# Reading a nanobody interface with thioredoxin

The target is thioredoxin, a small protein that reduces disulfide bonds in other proteins. The site surrounds its active-site tryptophan and extends over neighboring loops, where exposed backbone and nonpolar side chains are bordered by charged residues.

Target sequence: MAKPQVVNDQSFEQDVLKSDTPVLVDFWATWCGPCRMVGPVLEEIASEQGEKIKIAKLDVDANPVTAGRFGVRAIPTMILFKNGREAQRLVGYMPKERLLQQLQPHLGQAA

Starting nanobody: QVQLQESGGGLVQAGGSLRLSCAASGNTSSIVRSGWYRQAPGKERELVAGIINGDRTIYADSVKGRFTISRDNAKNTVYLQMNSLKPEDTAVYYCAVAELRIGPDEYDLLYWGQGTQVTVSS

In silico complex, binder last:
Amino acid sequence: MAKPQVVNDQSFEQDVLKSDTPVLVDFWATWCGPCRMVGPVLEEIASEQGEKIKIAKLDVDANPVTAGRFGVRAIPTMILFKNGREAQRLVGYMPKERLLQQLQPHLGQAA
Amino acid sequence: QVQLQESGGGLVQAGGSLRLSCAASGNTSSIVRSGWYRQAPGKERELVAGIINGDRTIYADSVKGRFTISRDNAKNTVYLQMNSLKPEDTAVYYCAVAELRIGPDEYDLLYWGQGTQVTVSS
Repeated sequence: MAKPQVVNDQSFEQDVLKSDTPVLVDFWATWCGPCRMVGPVLEEIASEQGEKIKIAKLDVDANPVTAGRFGVRAIPTMILFKNGREAQRLVGYMPKERLLQQLQPHLGQAA
Repeated sequence: QVQLQESGGGLVQAGGSLRLSCAASGNTSSIVRSGWYRQAPGKERELVAGIINGDRTIYADSVKGRFTISRDNAKNTVYLQMNSLKPEDTAVYYCAVAELRIGPDEYDLLYWGQGTQVTVSS
């Protein structure tokens, strides 16, 4: 059963940017209320879609270098990385059905 | 837009005290979280203390019992009282706030101060 992978400033290049599978990275913080709402949604997606998309999470309090690199000024921010590039950026909590609708164009397309 | 101004840093001997202030200006009505973070050279930034909606305070284990966060709502100012300071408390201290933005997609917008240096000599 796939679960969101914790990434940090040191692992981001290898685990996100060099991944052969699209990676959706959840930029979040523990004190962030809307972030807590999106967490269960991402766990469901990781469990159901893990073969097509990897789900990762990055704590912006602990990882300011990566958060700064991608200009994250609002949380939650979910950035889809595909072939080492930002392919889509989604800001704020949204229900699972809407999040999947946004992600579907990127699912199932092998690099 | 929110602007943050820290003050109160400086050089102090171990065992001493400092009080940091973070004054917020601009559109402050939707600030739902305020906090103090610190970053020592070569280390990751860490949360030191936070205050959420005026109800709940949180502290890093390393400062619990020595530091106290408080807020003056009339002045839109958050304070960090730092007592029993140790050399390992030496860092740049940053004030940060979160503004709750309500819309179809709810999120917290993050604002950071410029930082103030705290140096604790042995």

All structures and binding effects described here are inferred by computation, and none has been measured. Numbering runs sequentially along each chain and follows no antibody scheme.

The starting binder engages mainly through its CDR3 loop, which forms backbone hydrogen bonds with target R73, I75 and Y93. Side chains from all three CDRs gather around target W31, and framework Y37 hydrogen-bonds to target D61. Every substitution is in the binder, and each mutant is compared with the parent sequence, meaning the best design up to that point.

## 1. What happens with L110V in CDR3?

L110V is computed to be unfavorable, so the parent sequence stays. Leucine rests against target W31 and R73. Valine keeps the W31 contact and the backbone hydrogen bond to R73, but trades packing against R73 for target I75. Its shorter, branched side chain may fit this space less well.

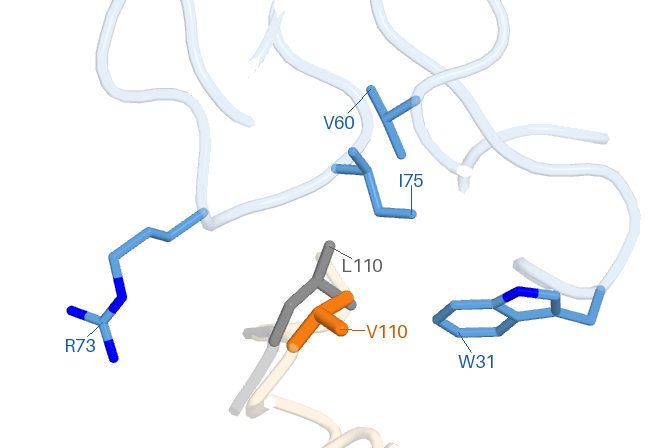
L110V is shown with the old side chain in gray, the new one in orange, and target W31, V60, R73 and I75 in blue. Here and below, any dashes link polar atoms that lie close in one sampled model; the text counts only contacts that most of the models share.

## 2. How do E106L and L109R fare together?

The mutant is far less likely to bind, by the model, and is dropped. In the parent sequence, E106 contacts target P34 and pairs its backbone with target Y93, while L109 only grazes target R73 and A74. The mutant cannot be placed reliably on the target, so contacts cannot explain the loss or assign it to either substitution.

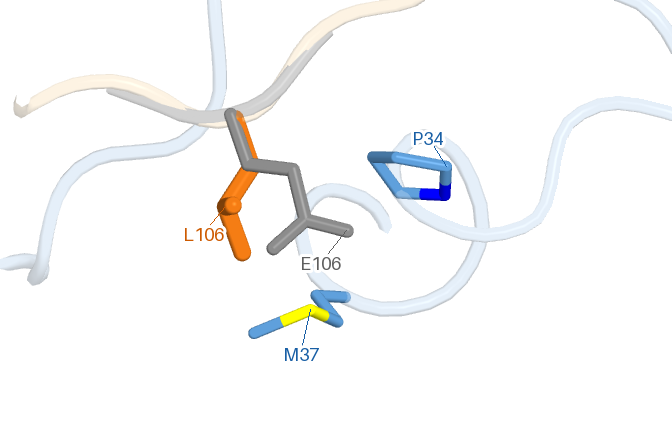
E106L is shown beside target P34 and M37.

## 3. What follows from D105T, L110Q and Y111N?

The modelled interaction gets weaker, and none of the three is kept. Binder T105 gives up aspartate's salt bridge with target R98 and meets target Y93 instead. Binder Q110 hydrogen-bonds to target R73 but loses leucine's backbone pairing there and its contact with target W31. Position 111 has no steady contact either way. The whole binder also shifts, and its E106 loses hold of target P34 and Y93, so the cost cannot be traced to one substitution.

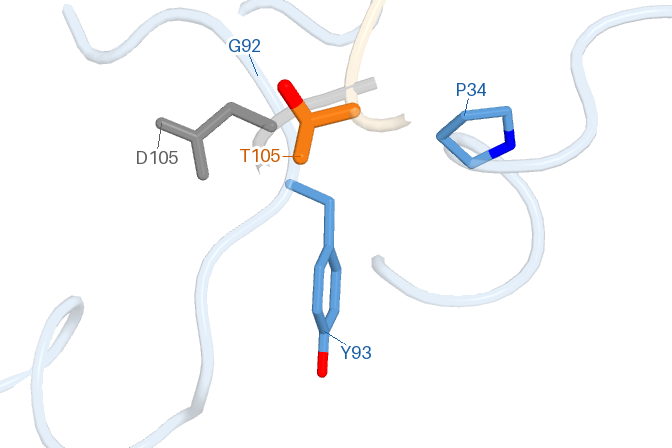
D105T is shown near target P34, G92 and Y93, with the old binder laid onto the new pose.

## 4. What is the effect of R33S with L109F?

This pair is predicted to destabilize the complex greatly and is set aside. Binder R33, in CDR1, lies against target W31, whereas binder L109 is peripheral. Serine is probably too short to cover the tryptophan as arginine does, but with two substitutions and no dependable structure for the mutant, that remains a guess.

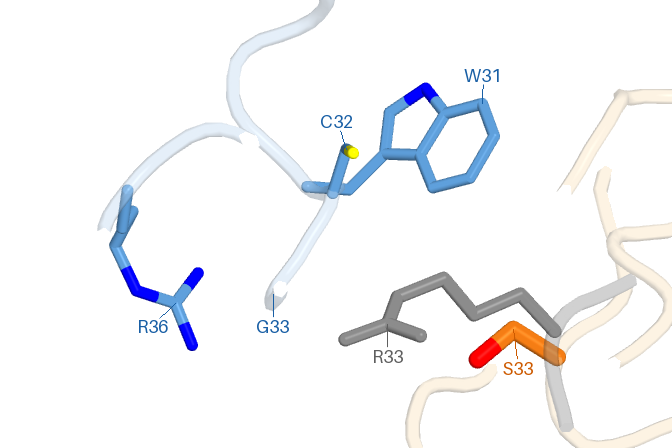
R33S is shown near target W31, C32, G33 and R36, with the mutant laid onto the earlier design's pose.

## 5. Where do D105E and D108G lead?

They are computed to be strongly unfavorable, leaving the parent sequence unchanged. Binder D105 forms a salt bridge with target R98, and binder D108 touches target W31 while pairing its backbone with target I75. No convincing bound arrangement emerges for the mutant. Glycine removes a side chain and may loosen the paired backbone, although the longer glutamate could also contribute.

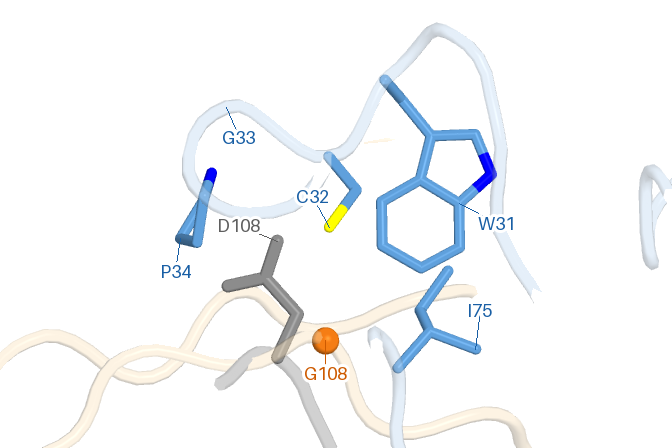
D108G is shown with target W31, C32, G33, P34 and I75.

## 6. What do I52L, D108L and L109R do in combination?

They are predicted to stabilize the complex, and all three enter the parent sequence. Binder L108 retains the contact with target W31 and the backbone bond to target I75, and now also reaches target C32 and P34. Replacing a carboxylate with a hydrocarbon plausibly suits this nonpolar patch, where burying a charge is costly.

In CDR2, L52 touches target W31 as isoleucine did. Binder R109 brings a positive charge close to target R73, and binder L110 loses its contact with target W31. Position 108 offers the clearest chemical explanation, but this mutant does not isolate it.

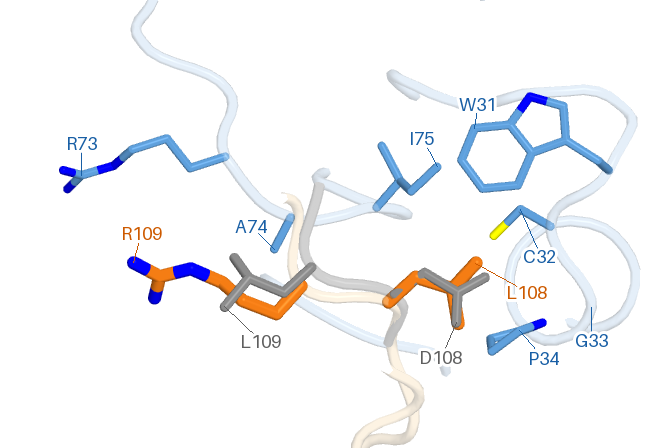
D108L and L109R are shown among target W31, C32, P34, R73, A74 and I75.

## 7. How does D105T behave on its own?

D105T is predicted to be helpful and is carried forward. The salt bridge to target R98 disappears, but threonine hydrogen-bonds to the backbone of target V91 and extends its packing from target G92 to Y93 and M94. This close fit appears to be worth more than the charge pair. The same substitution was part of mutant 3, on a different parent sequence, which shows that a combination's result need not apply to each member.

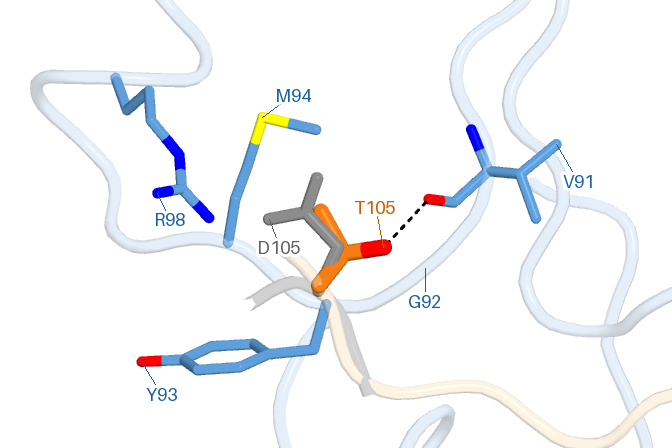
D105T is shown with target V91, G92, Y93, M94 and R98.

## 8. What comes of L110W?

L110W is predicted to be very harmful, so leucine remains. That leucine sits against target R73 and I75 and shares a backbone hydrogen bond with R73. With tryptophan, the binder has no reliable placement. The large ring may be unable to fit while the backbone pairing is maintained.

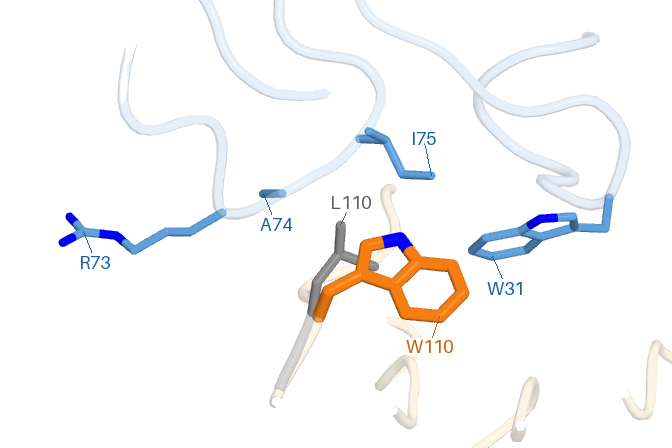
L110W is shown near target W31, R73, A74 and I75, with the mutant laid onto the earlier design's pose.

## 9. How does the complex respond to A98L and L108V?

The modelled interaction gets much weaker, and both substitutions are discarded. Binder A98 and L108 each touch target W31, with L108 also covering target C32 and P34. The mutant's geometry is too uncertain to read. Leucine at 98 could crowd the tryptophan, and valine at 108 could fall short of the patch, but the effects cannot be separated.

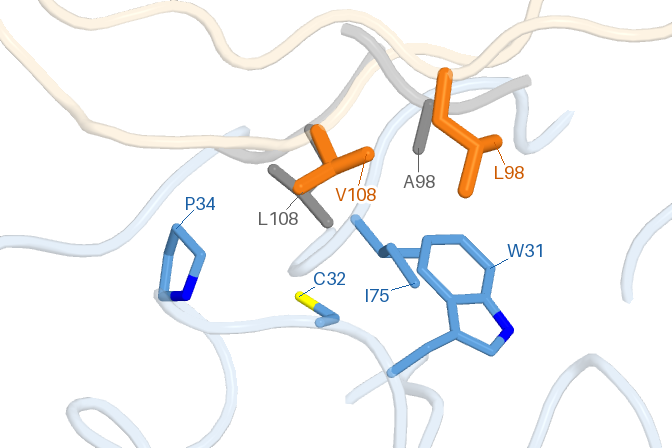
L108V and A98L are shown around target W31, C32, P34 and I75.

## 10. What happens with P104L?

P104L is predicted to be harmless but brings no clear gain, so the parent sequence keeps proline. Either residue hydrogen-bonds to target R98 through its backbone. A contact that does not use the side chain probably explains why the exchange matters so little.

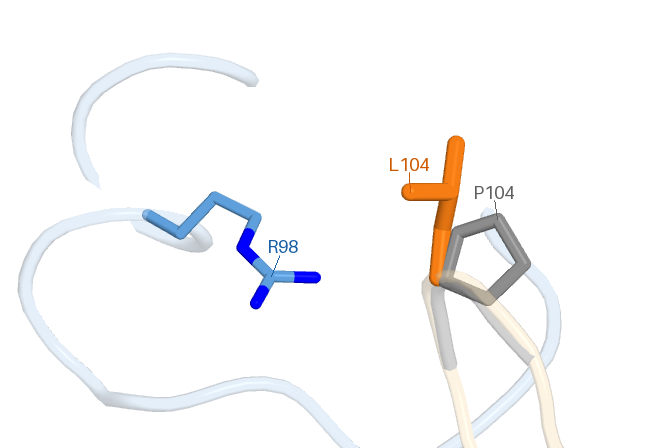
P104L is shown next to target R98.

## 11. How do R33S, T105Q and L110E fare?

By the model, this mutant is much less likely to bind, and it is not retained. It alters binder residues that meet target W31, the target stretch from V91 to M94, and target R73 and I75, respectively. No trustworthy complex is obtained. Glutamate might seem a natural partner for target R73, but any such attraction does not rescue this combination.

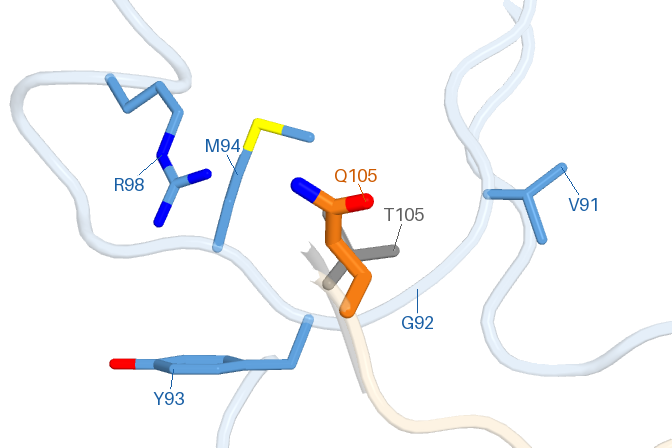
T105Q is shown beside target V91, G92, Y93, M94 and R98.

## 12. What results from G103T, E106P and L108F?

The set is computed to be highly unfavorable and is dropped. Position 103 still has no steady contact. Binder P106 keeps the backbone bond to target Y93 but loses glutamate's packing against target P34 and M37, while binder F108 meets the same residues as leucine did. Elsewhere, binder P104 loses its bond to target R98, binder Y107 leaves target G92, and framework E44 leaves target V65. Proline's rigidity or phenylalanine's bulk may disturb how the loop sits.

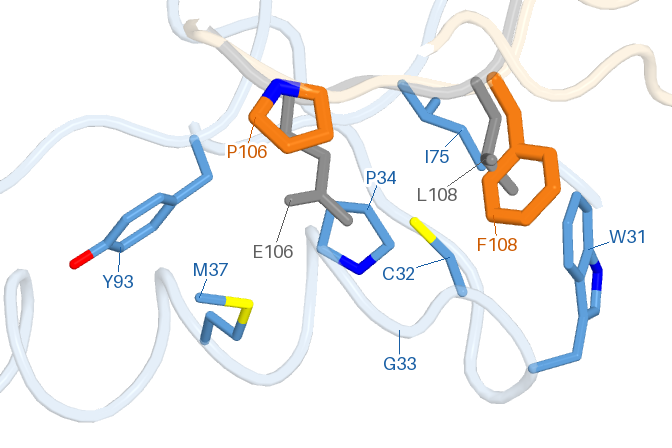
L108F and E106P are shown with target W31, C32, P34, M37, I75 and Y93.

## 13. What is the effect of R33N, R109W and L110G?

Together they are predicted to destabilize the complex severely, and the parent sequence stands. Binder R109 only brushes target R73 and A74, but binder R33 and L110 lie against target W31 and target R73 and I75, respectively. Shortening those two side chains could remove useful packing. The mutant finds no well-defined position, so contacts cannot confirm this.

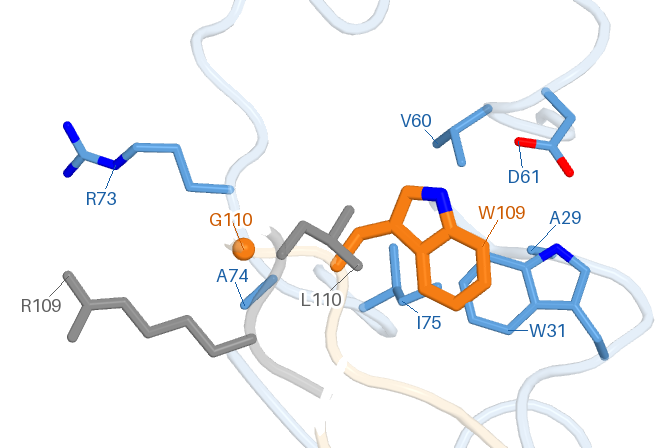
L110G and R109W are shown near target W31, D61, R73, A74 and I75, with the mutant laid onto the earlier design's pose.

## 14. Where do T105D, E106Y and L110I lead?

This combination is predicted to be very harmful and goes no further. Aspartate at 105 regains the salt bridge with target R98 but gives up the hydrogen bond to target V91 and the packing against target Y93 and M94. Binder Y106 keeps glutamate's contacts, and binder I110 keeps leucine's while adding target W31. Reversing the substitution from mutant 7 probably explains part of the loss, though the other two may cost something that their contacts do not reveal.

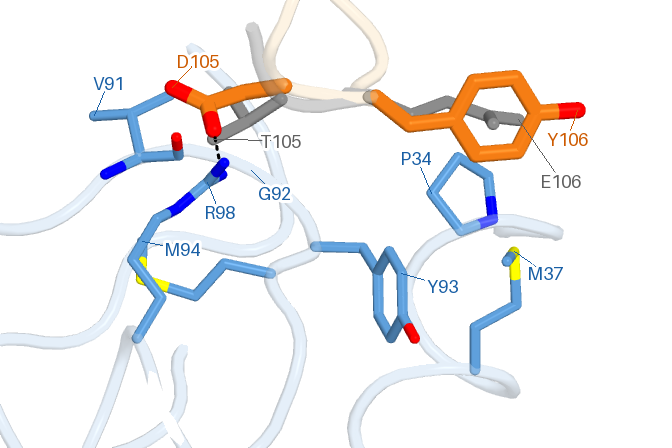
T105D and E106Y are shown with target P34, M37, V91, G92, Y93, M94 and R98.

## 15. What does L100D do?

With L100D the modelled interaction gets far weaker, so leucine is retained. Binder L100 makes only glancing contact with target P34, and aspartate makes no steady contact at all. That small difference does not explain so large an effect. Leucine may support the shape of CDR3, or a charge may be poorly tolerated near the nonpolar patch.

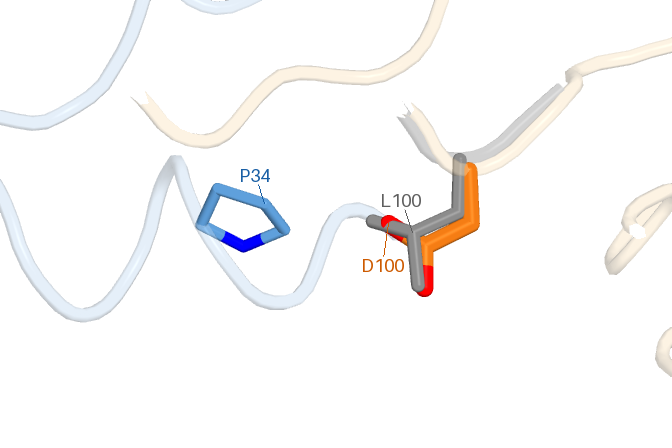
L100D is shown near target P34.

## 16. How do G54D and E106L fare together?

The pair is computed to be favorable and joins the parent sequence. Position 54, in CDR2, has no steady target contact before or after. Binder L106 touches target P34 and M37 and pairs its backbone with target Y93, just as glutamate did. Leucine may better match those nonpolar side chains, although a contribution from G54D cannot be excluded.

The parent sequence now contains both E106L and L109R, the pair computed to be so unfavorable in mutant 2. Their effect evidently depends on the surrounding sequence.

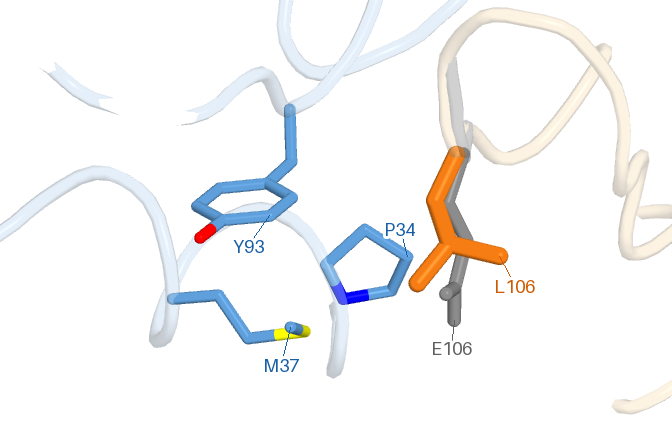
E106L is shown with target P34, M37 and Y93.

## 17. What comes of L108A?

L108A is predicted to destabilize the complex and is not kept. Alanine preserves the backbone bond to target I75 but loses leucine's packing against target W31, C32 and P34. Binder L100 and L110 pick up contacts with target P34 and W31, respectively, without making up the difference. This single substitution suggests that the leucine side chain itself contributes at 108.

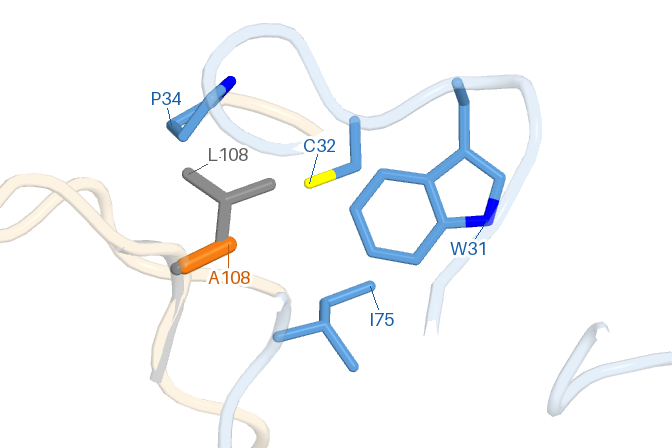
L108A is shown with target W31, C32, P34 and I75.

## Which design comes out best?

Mutant 16 is the best overall and, by the model, is far more likely to bind than the starting nanobody. It carries I52L, G54D, D105T, E106L, D108L and L109R, and its interface is predicted with confidence.

Final sequence: QVQLQESGGGLVQAGGSLRLSCAASGNTSSIVRSGWYRQAPGKERELVAGILNDDRTIYADSVKGRFTISRDNAKNTVYLQMNSLKPEDTAVYYCAVAELRIGPTLYLRLYWGQGTQVTVSS

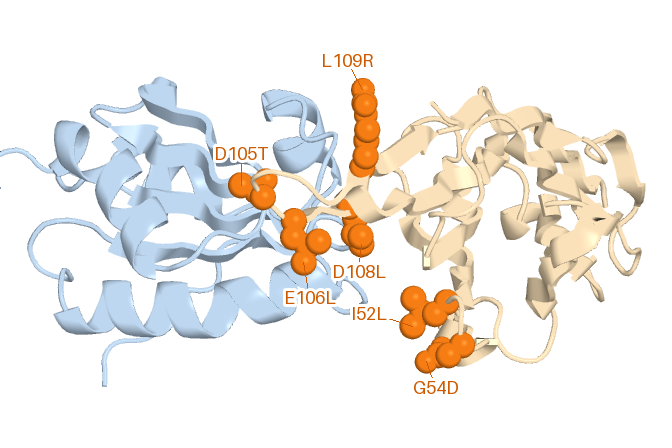
The final complex is shown with the target in pale blue, the binder in pale orange, and the side chains that differ from the start as orange spheres.

## What does this target want from a binder?

The predictions favor a CDR3 whose backbone pairs with the target's loops: binder 106 with target Y93, 108 with target I75, and 110 with target R73. The best design has leucine at all three, covering target P34 and M37 from position 106, target W31, C32 and P34 from 108, and target R73 and I75 from 110. Single substitutions support leucine at 108 and 110, while the case at 106 is less direct.

At binder 105, they favor threonine, which bonds to the backbone of target V91, over aspartate and its salt bridge. Binder R33 and A98 flank target W31, and every mutant that changes them fares much worse, though always alongside other substitutions. Binder Y37 and Y107 also sit in the interface but are untested, and position 104 accepts either proline or leucine.

The predictions argue against shrinking binder 108, placing valine or tryptophan at 110, or putting aspartate at 100 despite that position's slight contact. Overall, they favor well-sized, uncharged side chains along an intact run of backbone hydrogen bonds.